Researcher: The target is an archaeal transcription regulator TrmB N-terminal domain-containing protein.

Target sequence: MRKGGAFCETYGKSIRNTVLEYLLENQALDFAVGDMAREVKISRPKAYEIIGELEKKGFVAKSRIIGKTQLYLLNKTNPRAKLLMKSFKECLRLVAEEHLDNHAHSAVQSSRAGLAYAKSI

Starting minibinder sequence: GKSLEEIEKELKEIYKLVPKDVEKAFERAIKVFEDLNEELRYNEVDEEALRRVIRESLKVIREIRKFNLRIADVLQYIFLEALGL

A model of the two together, with the target as the first chain:
Amino acid sequence: MRKGGAFCETYGKSIRNTVLEYLLENQALDFAVGDMAREVKISRPKAYEIIGELEKKGFVAKSRIIGKTQLYLLNKTNPRAKLLMKSFKECLRLVAEEHLDNHAHSAVQSSRAGLAYAKSI
Amino acid sequence: GKSLEEIEKELKEIYKLVPKDVEKAFERAIKVFEDLNEELRYNEVDEEALRRVIRESLKVIREIRKFNLRIADVLQYIFLEALGL
């Protein structure tokens, strides 16, 4: 499976959390399970197993069909999915603040432009 | 959220801090995010065009992820901000 990002760093590296991270990254689009499996670097059977479990729990739903391919999407109306979306964004914000803070400290040592940048983010 | 102008400004400031080993990939991200901003301003709710640009944005973020996971996470955050998510 692919290396975990901010979400997996917070909640632990697992196949399930790696799949959830993909769904949260891709929340603005529907997706094909095969494309997700390829990006996450897991088998298609494992990907379908996890998506099936998430669908039963109401975290994903079937979307449109393109050709012969069933697409899925994160169920944004599910309150627990909304909590995951908010949590994911907070995980990203902490990384963005940490990344900015490191560069801001370096930039403050060297320029006022770096300080202005740090303050804007 | 943030306005499209604010997002573009942030990307240019982040670019000034990008390590050389991901600089080329980050320039591609700036271009794709500019296209996203344009779709959000000038092509109100052309849903198919917006989907295409969103898909390209995620593709570029995933390419950057191969070089620098931290910067990809920062770009993902800015991407969500741009979409109002």

Modeller: All structures and outcomes here are computed predictions about the interface, not measurements.

Researcher: What happens with I14M and L17F in the binder's first helix?

Modeller: Ile14 has no lasting contact, while Leu17 rests against the target's His103. The mutant ranks about the same, so the starting design remains the parent sequence. Met14 reaches target Leu100, and Phe17 meets target His103 and Ala107, but this extra hydrophobic contact seems to add little.

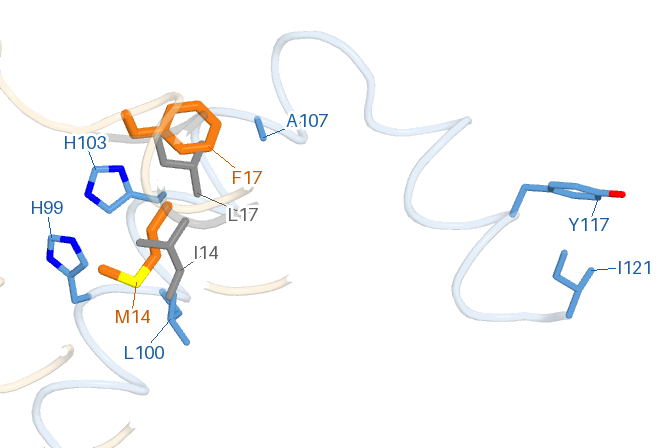
L17F and I14M near target His99, Leu100, His103 and Ala107, with old side chains gray, new ones orange and target residues blue. In every panel, a dashed line is a polar contact in that particular model; only those that persist from model to model count as bonds in the text.

Researcher: And I14V, I61R and I78Y, in helices 1, 3 and 4?

Modeller: None of the three isoleucines touches the target consistently. By the model, this mutant is more likely to bind, and it becomes the parent sequence. Val14 grazes target His99 and Leu100, Arg61 grazes target Glu25, and Tyr78 brushes Leu100. The binder's Arg65 also gains a salt bridge to Glu25. Better charge pairing may help, though no single change can take the credit.

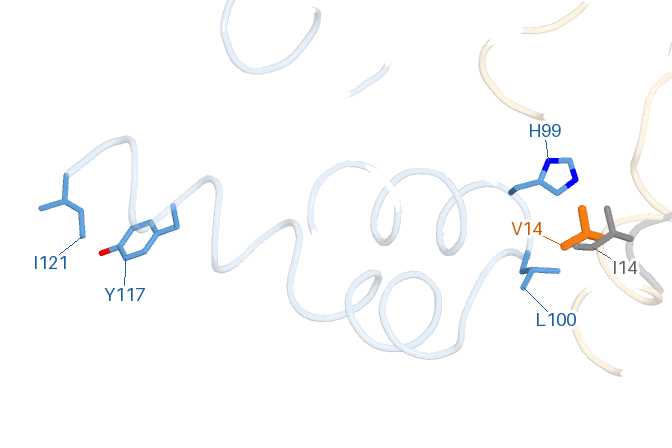
I14V near target His99 and Leu100.

Researcher: What about V14M, R65W and L69T?

Modeller: Val14 skims target His99 and Leu100, and Leu69 in helix 4 touches target Lys3. Arg65 in helix 3 lies against the target's like-charged Arg2, hydrogen-bonds to its Lys3 backbone and forms salt bridges with its Glu21 and Glu25. The ranking hardly moves, and the parent sequence stays. Met14 contacts His99, and Thr69 still touches Lys3. Trp65 keeps the backbone bond and covers target Lys3 through Gly5 and both glutamates, so broad packing may offset the lost salt bridges.

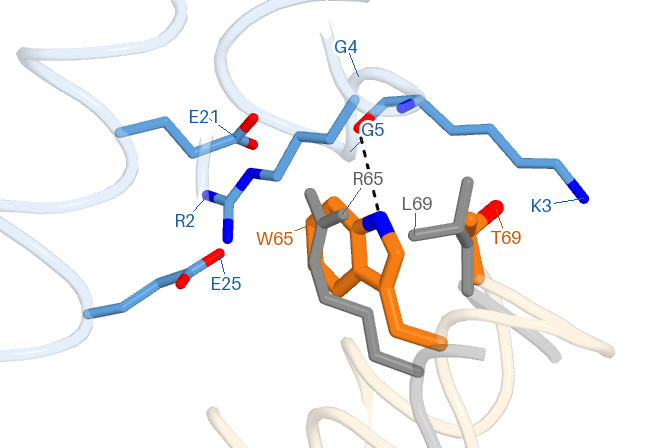
R65W and L69T beside target Arg2 through Gly5, Glu21 and Glu25.

Researcher: How do V14I and V74I fare?

Modeller: Val14 lightly touches target His99 and Leu100, and Val74 in helix 4 sits against target Val95, Ala96 and His99. This mutant ranks level with the parent sequence and is not kept. Both isoleucines repeat the valines' contacts, which probably explains the tie.

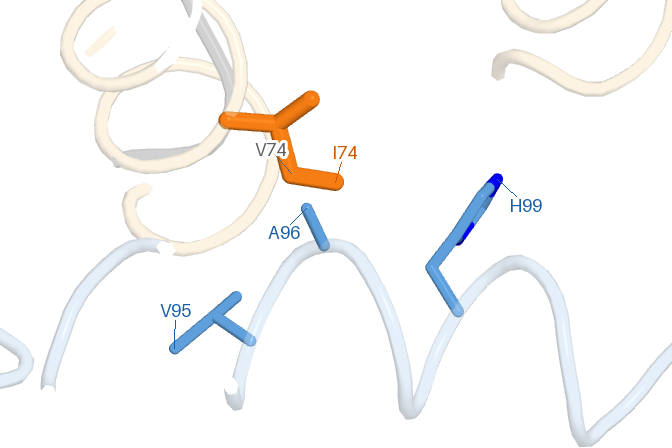
V74I against target Val95, Ala96 and His99.

Researcher: And V74I paired with L17S?

Modeller: Leu17 only brushes target His99 and Leu100 in the parent sequence, and Val74 has the same three partners. The pair ranks better, and both changes carry forward. Ile74 keeps those partners, Ser17 hydrogen-bonds to target His99 and touches His103, and binder Glu10 now meets Leu100. A small hydroxyl side chain plausibly suits the histidines. Since V74I brings no gain alongside V14I, serine is the likelier contributor, though it is not tested alone.

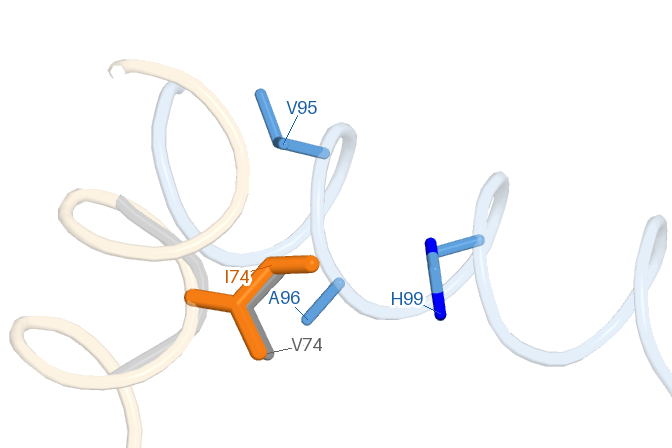
V74I beside target Val95, Ala96 and His99.

Researcher: What do E10W, V14F and R65N do?

Modeller: In helix 1, Glu10 rests on target Leu100, and Val14 on both His99 and Leu100. Arg65 holds the target's Lys3 backbone, Glu21 and Glu25. The mutant ranks far worse and is dropped. The binder shifts, Trp10 and Asn65 find no stable partner, Phe14 just reaches His99, and binder Ser17 loses both histidines. Bulky rings may displace helix 1 while the short, neutral asparagine gives up an anchor.

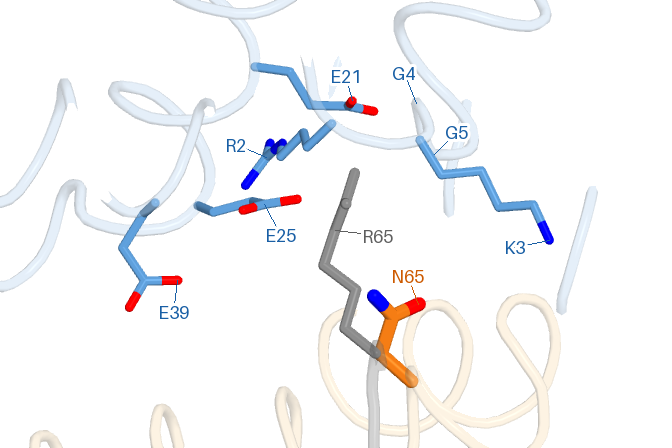
R65N near target Arg2, Lys3, Glu21 and Glu25.

Researcher: How about S17Q, I54M and I74Y?

Modeller: Ser17 engages target His99 and His103, Ile54 in helix 3 covers target Ala28 and Leu29, and Ile74 meets target Val95, Ala96 and His99. Binding is much less likely, by the model, so the parent sequence stands. Met54 keeps its partners, but Gln17 only grazes His103, Tyr74 loses Val95, and binder Glu10 and Val14 lose their packing. The larger residues at 17 and 74 may push this target helix away.

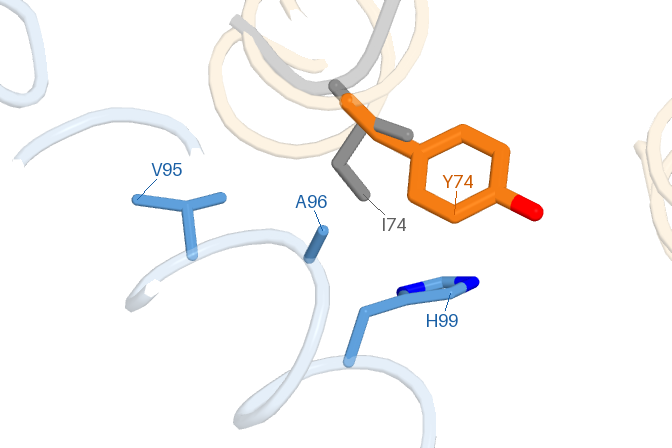
I74Y against target Val95, Ala96 and His99.

Researcher: What comes of E10F, L69K and R70K?

Modeller: Glu10 touches target Leu100, Leu69 target Lys3 and Gly5, and Arg70 in helix 4 target Val95. This one ranks worse and is set aside. Phe10 adds target His103 and Tyr117, Lys70 adds target His99 and Ile121, and Lys69 retains only Lys3. However, binder Val14 loses its packing and Ser17 its hydrogen bond. New contacts toward the target's C-terminal end apparently do not compensate.

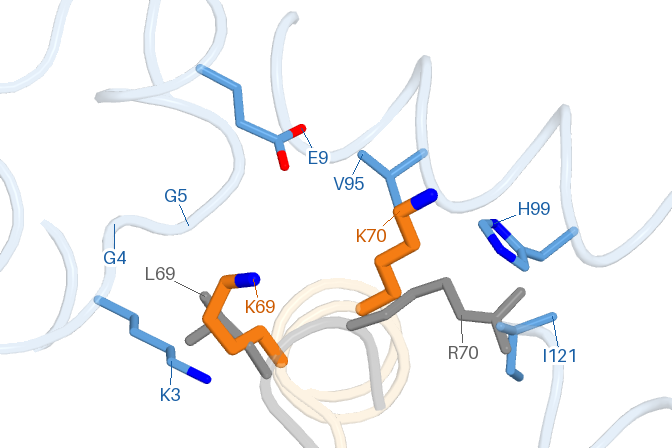
L69K and R70K with target Lys3, Gly5, Val95, His99 and Ile121.

Researcher: And K66E with L69V?

Modeller: Lys66 in helix 3 has no regular partner, and Leu69 lies on target Lys3 and Gly5. The result is a tie, leaving the parent sequence in place. Glu66 also stays clear of the target, and Val69 keeps only Lys3, suggesting that the Gly5 contact is dispensable.

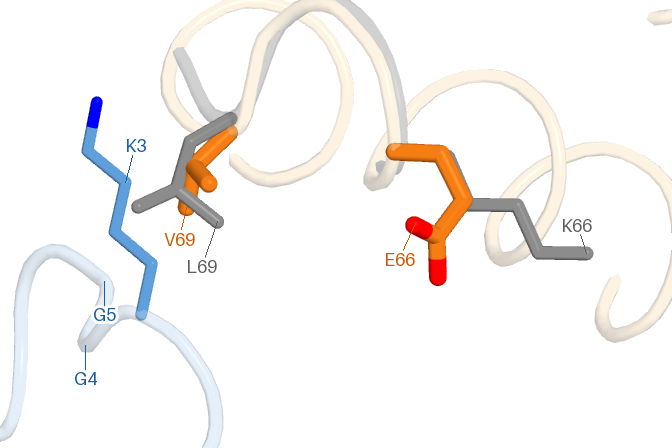
L69V and K66E with target Lys3, Gly4 and Gly5.

Researcher: What about N37S, R65H and Q76T?

Modeller: Asn37 in helix 2 is off the interface, and Arg65 bonds to target Lys3, Glu21 and Glu25. Gln76 in helix 4 hydrogen-bonds to the target's Glu25 backbone and lies against its Phe88 and Leu92. The mutant ranks about the same and is not adopted. Ser37 makes no contact, His65 merely brushes target Arg2 and Lys3, and Thr76 keeps Phe88 and Leu92. The contacts do not explain why losing so much polar bonding costs so little.

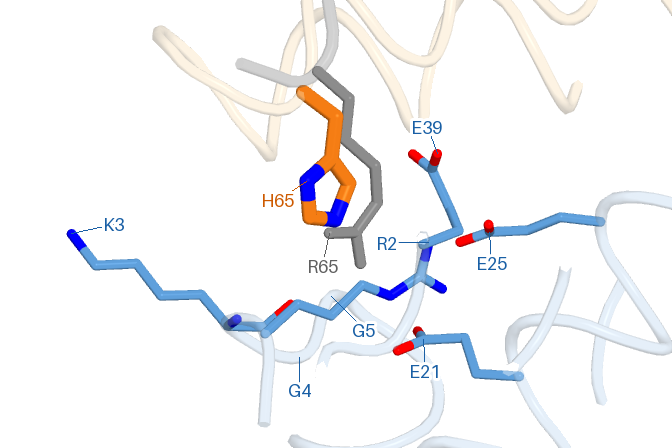
R65H near target Arg2, Lys3, Glu21 and Glu25.

Researcher: How does the mutant with V14Y, K16R and L80I compare?

Modeller: Val14 sits on target His99 and Leu100, nearby Lys16 has no partner, and Leu80 in helix 4 contacts target Gln27, Phe88 and Lys89. It is less likely to bind, by the model, and is discarded. Tyr14 hydrogen-bonds to His99 while binder Ser17 loses that bond, Arg16 stays free, and Ile80 loses Gln27. The tyrosine may disturb the fit of helix 1, as binder Glu10 also leaves Leu100.

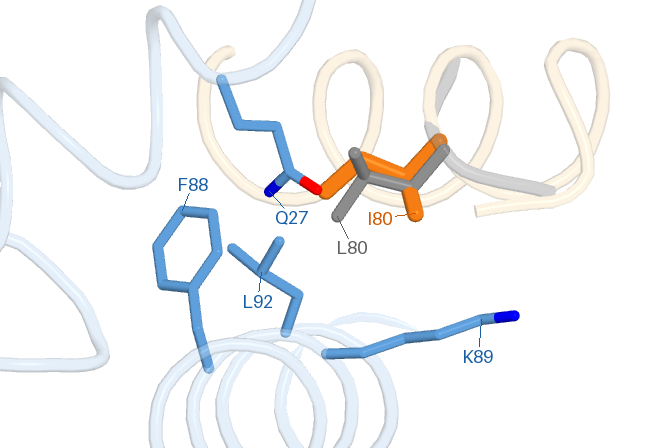
L80I beside target Gln27, Phe88 and Lys89.

Researcher: And R65G, I74L and L80P?

Modeller: Arg65 bonds to target Lys3 and the two glutamates, Ile74 meets target Val95, Ala96 and His99, and Leu80 covers target Gln27, Phe88 and Lys89. The mutant ranks far worse and is rejected. The model cannot place it reliably, so new contacts are unknown. Glycine and proline both tend to destabilize helices, a plausible cause here.

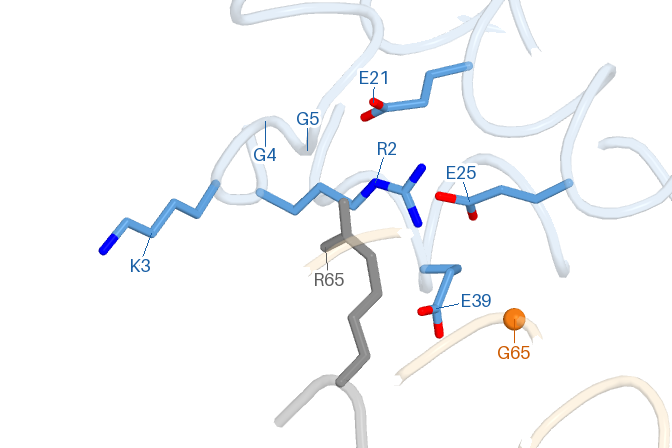
R65G laid onto the parent sequence's pose, near target Lys3, Glu21 and Glu25.

Researcher: What happens with R62A and R65H?

Modeller: Arg62 hydrogen-bonds to target Asn26 and leans on Glu39, one helical turn from Arg65 and its salt bridges. By the model, the mutant is far less likely to bind, so neither change stays. No dependable binding arrangement emerges. Because R65H is tolerated in another combination, suspicion falls on losing Arg62, or both arginines together, beside this acidic patch.

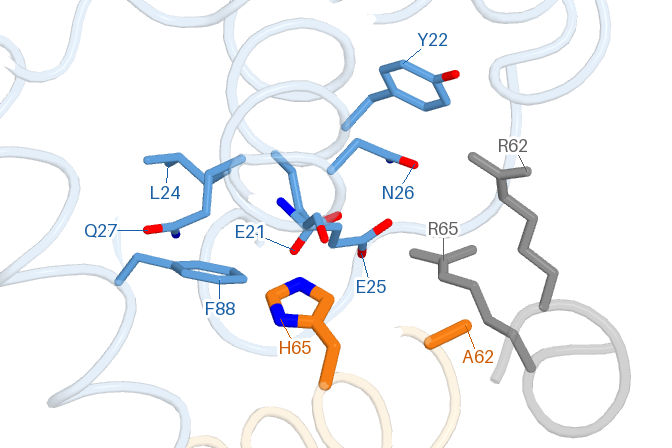
R65H and R62A overlaid on the parent sequence's pose, near target Glu21, Glu25 and Asn26.

Researcher: What about R51D, Q76P and Y78A?

Modeller: Arg51 in helix 3 is near the target's like-charged Arg64. Gln76 contacts target Glu25, Phe88 and Leu92, and Tyr78 skims target Ala96 and Leu100. The parent sequence stays, as this mutant ranks much worse. Its position on the target is uncertain. Proline in the middle of helix 4 probably distorts a central binding surface, though the other changes may contribute.

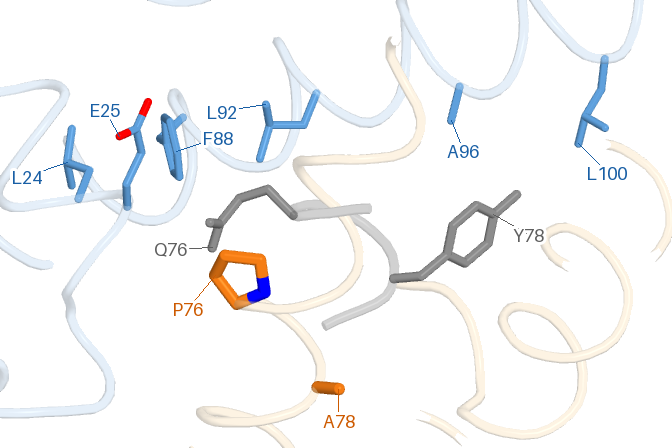
Q76P and Y78A laid onto the parent sequence's pose, with target Glu25, Phe88, Leu92, Ala96 and Leu100.

Researcher: And S17N with I54L?

Modeller: Ser17 bonds to target His99 and touches His103, while Ile54 lies on target Ala28 and Leu29. The ranking is essentially unchanged, and neither change is kept. Leu54 preserves both contacts. Asn17 keeps only His103, but the backbone of binder Val14 now hydrogen-bonds to His99, perhaps replacing the serine's bond.

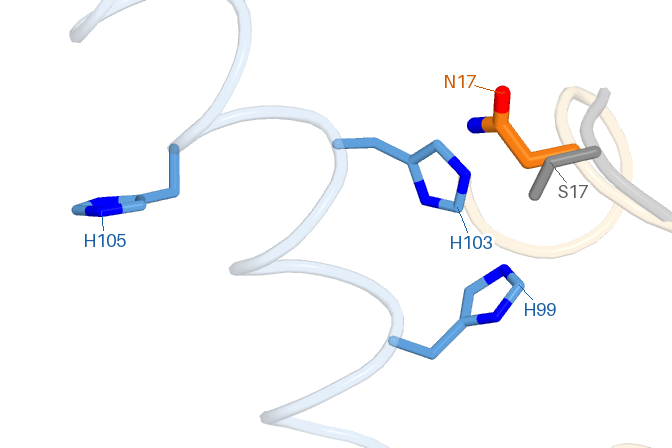
S17N near target His99, His103 and His105.

Researcher: How do L58T and L85N fare?

Modeller: Leu58 in helix 3 rests on target Asn26 and Leu29. Leu85, at the binder's tail, touches target Gln27 and bonds through its backbone to Lys89. The model finds binding about as likely, and the parent sequence holds. Thr58 just grazes Asn26, while Asn85 loses Gln27 but keeps the backbone bond. Neither leucine's full packing appears essential.

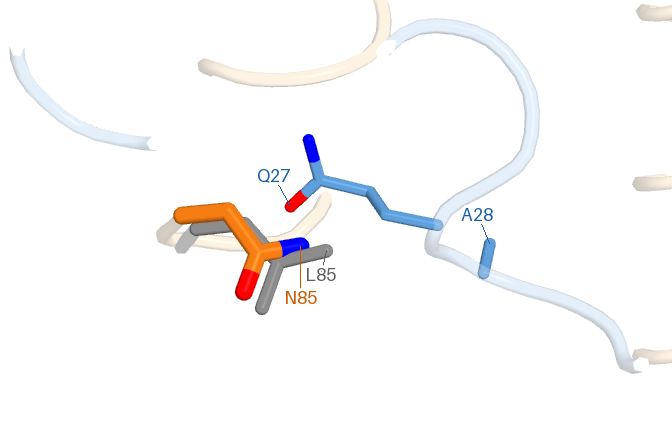
L85N beside target Gln27 and Ala28.

Researcher: What do V14Y, L80G and L85H do?

Modeller: Val14 contacts target His99 and Leu100. Both leucines meet target Gln27 and Lys89, and Leu80 also covers Phe88. This mutant ranks far worse and is dropped. There is no trustworthy pose to inspect, but Gly80 would remove hydrophobic packing and could loosen helix 4. Tyr14, present in an earlier weaker mutant, may add to the cost.

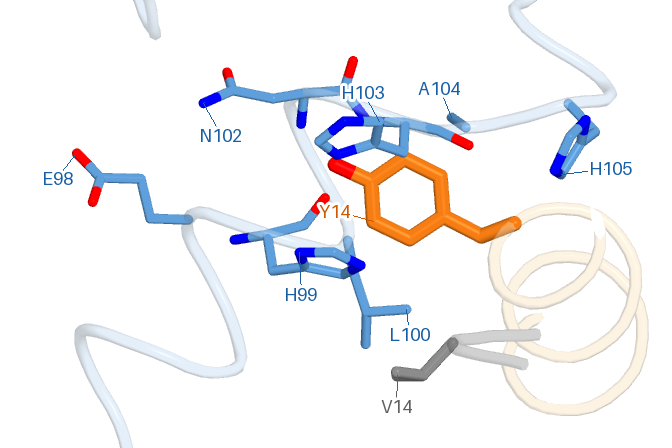
V14Y overlaid on the parent sequence's pose, near target His99, Leu100 and His103.

Researcher: And I30L, L69V and L80M?

Modeller: Ile30 in helix 2 has no target partner, Leu69 touches target Lys3 and Gly5, and Leu80 meets target Gln27, Phe88 and Lys89. The mutant ranks on a par with the parent sequence, which is retained. Leu30 stays off the interface, Val69 keeps Lys3, and Met80 keeps Phe88 and Lys89. A flexible hydrophobic side chain seems adequate at 80.

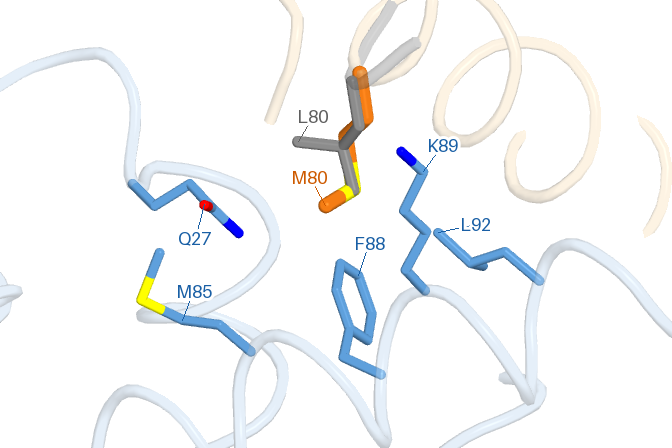
L80M beside target Gln27, Phe88 and Lys89.

Researcher: What about L58G and L69I?

Modeller: Leu58 lies against target Asn26 and Leu29, and Leu69 against target Lys3 and Gly5. Binding becomes far less likely, by the model, and the changes are not kept. The mutant cannot be placed with confidence. Since position 69 accepts valine and threonine, Gly58 is the likelier cause, removing a side chain and perhaps weakening helix 3.

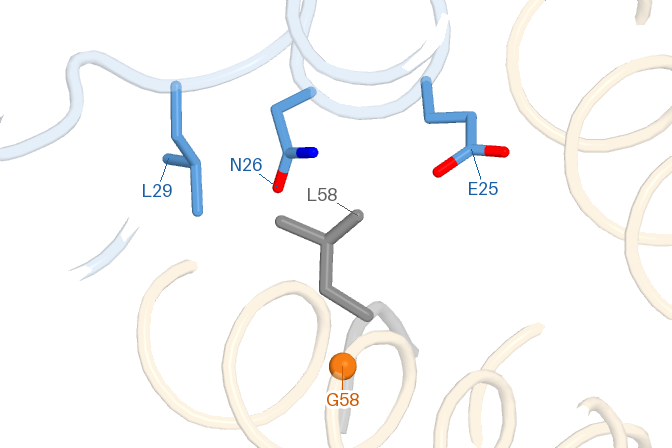
L58G laid onto the parent sequence's pose, near target Glu25, Asn26 and Leu29.

Researcher: Which design is best overall?

Modeller: The one carrying I14V, L17S, I61R, V74I and I78Y. It ranks far better than the start, with a confidently predicted interface.

Its sequence is: GKSLEEIEKELKEVYKSVPKDVEKAFERAIKVFEDLNEELRYNEVDEEALRRVIRESLKVRREIRKFNLRIADILQYYFLEALGL

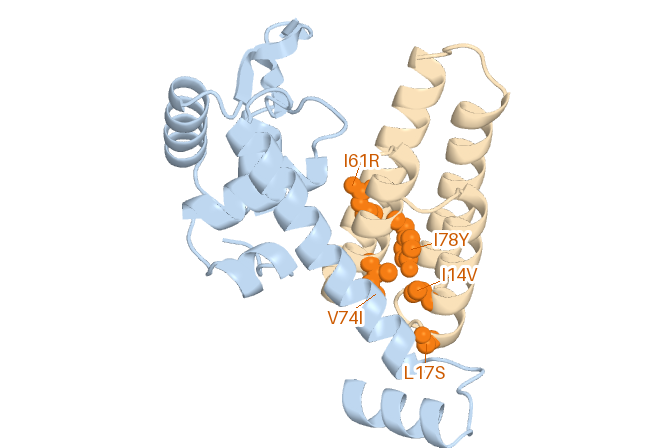
The final complex, with the target pale blue, the binder pale orange and side chains that differ from the start as orange spheres.

Researcher: So what does this target want from a binder?

Modeller: The predictions favor an intact helix 4 laying binder Ile74, Tyr77 and Leu80 along the target helix from Phe88 to His99. A compact hydrophobic residue suits 74, and leucine or methionine suits 80. Binder Asp73 bonds to the target's Ala6 backbone and Glu81 pairs with its Lys89, although these two and Tyr77 are never varied.

On helix 3, they favor aliphatic packing at 54 against target Ala28 and Leu29, leucine or threonine at 58, and arginines at 62 and 65 facing target Glu21, Glu25, Asn26 and Glu39. Position 65 can accept tryptophan or histidine with Arg62 present. On helix 1, they favor a modest hydrophobic residue at 14 and a small polar one at 17, with a hydrogen bond from that helix to target His99.

They disfavor glycine or proline in the contacting helices, aromatic rings at 14 or 74, and removing both arginines together. Each of those cautions is inferred from mutants with several changes.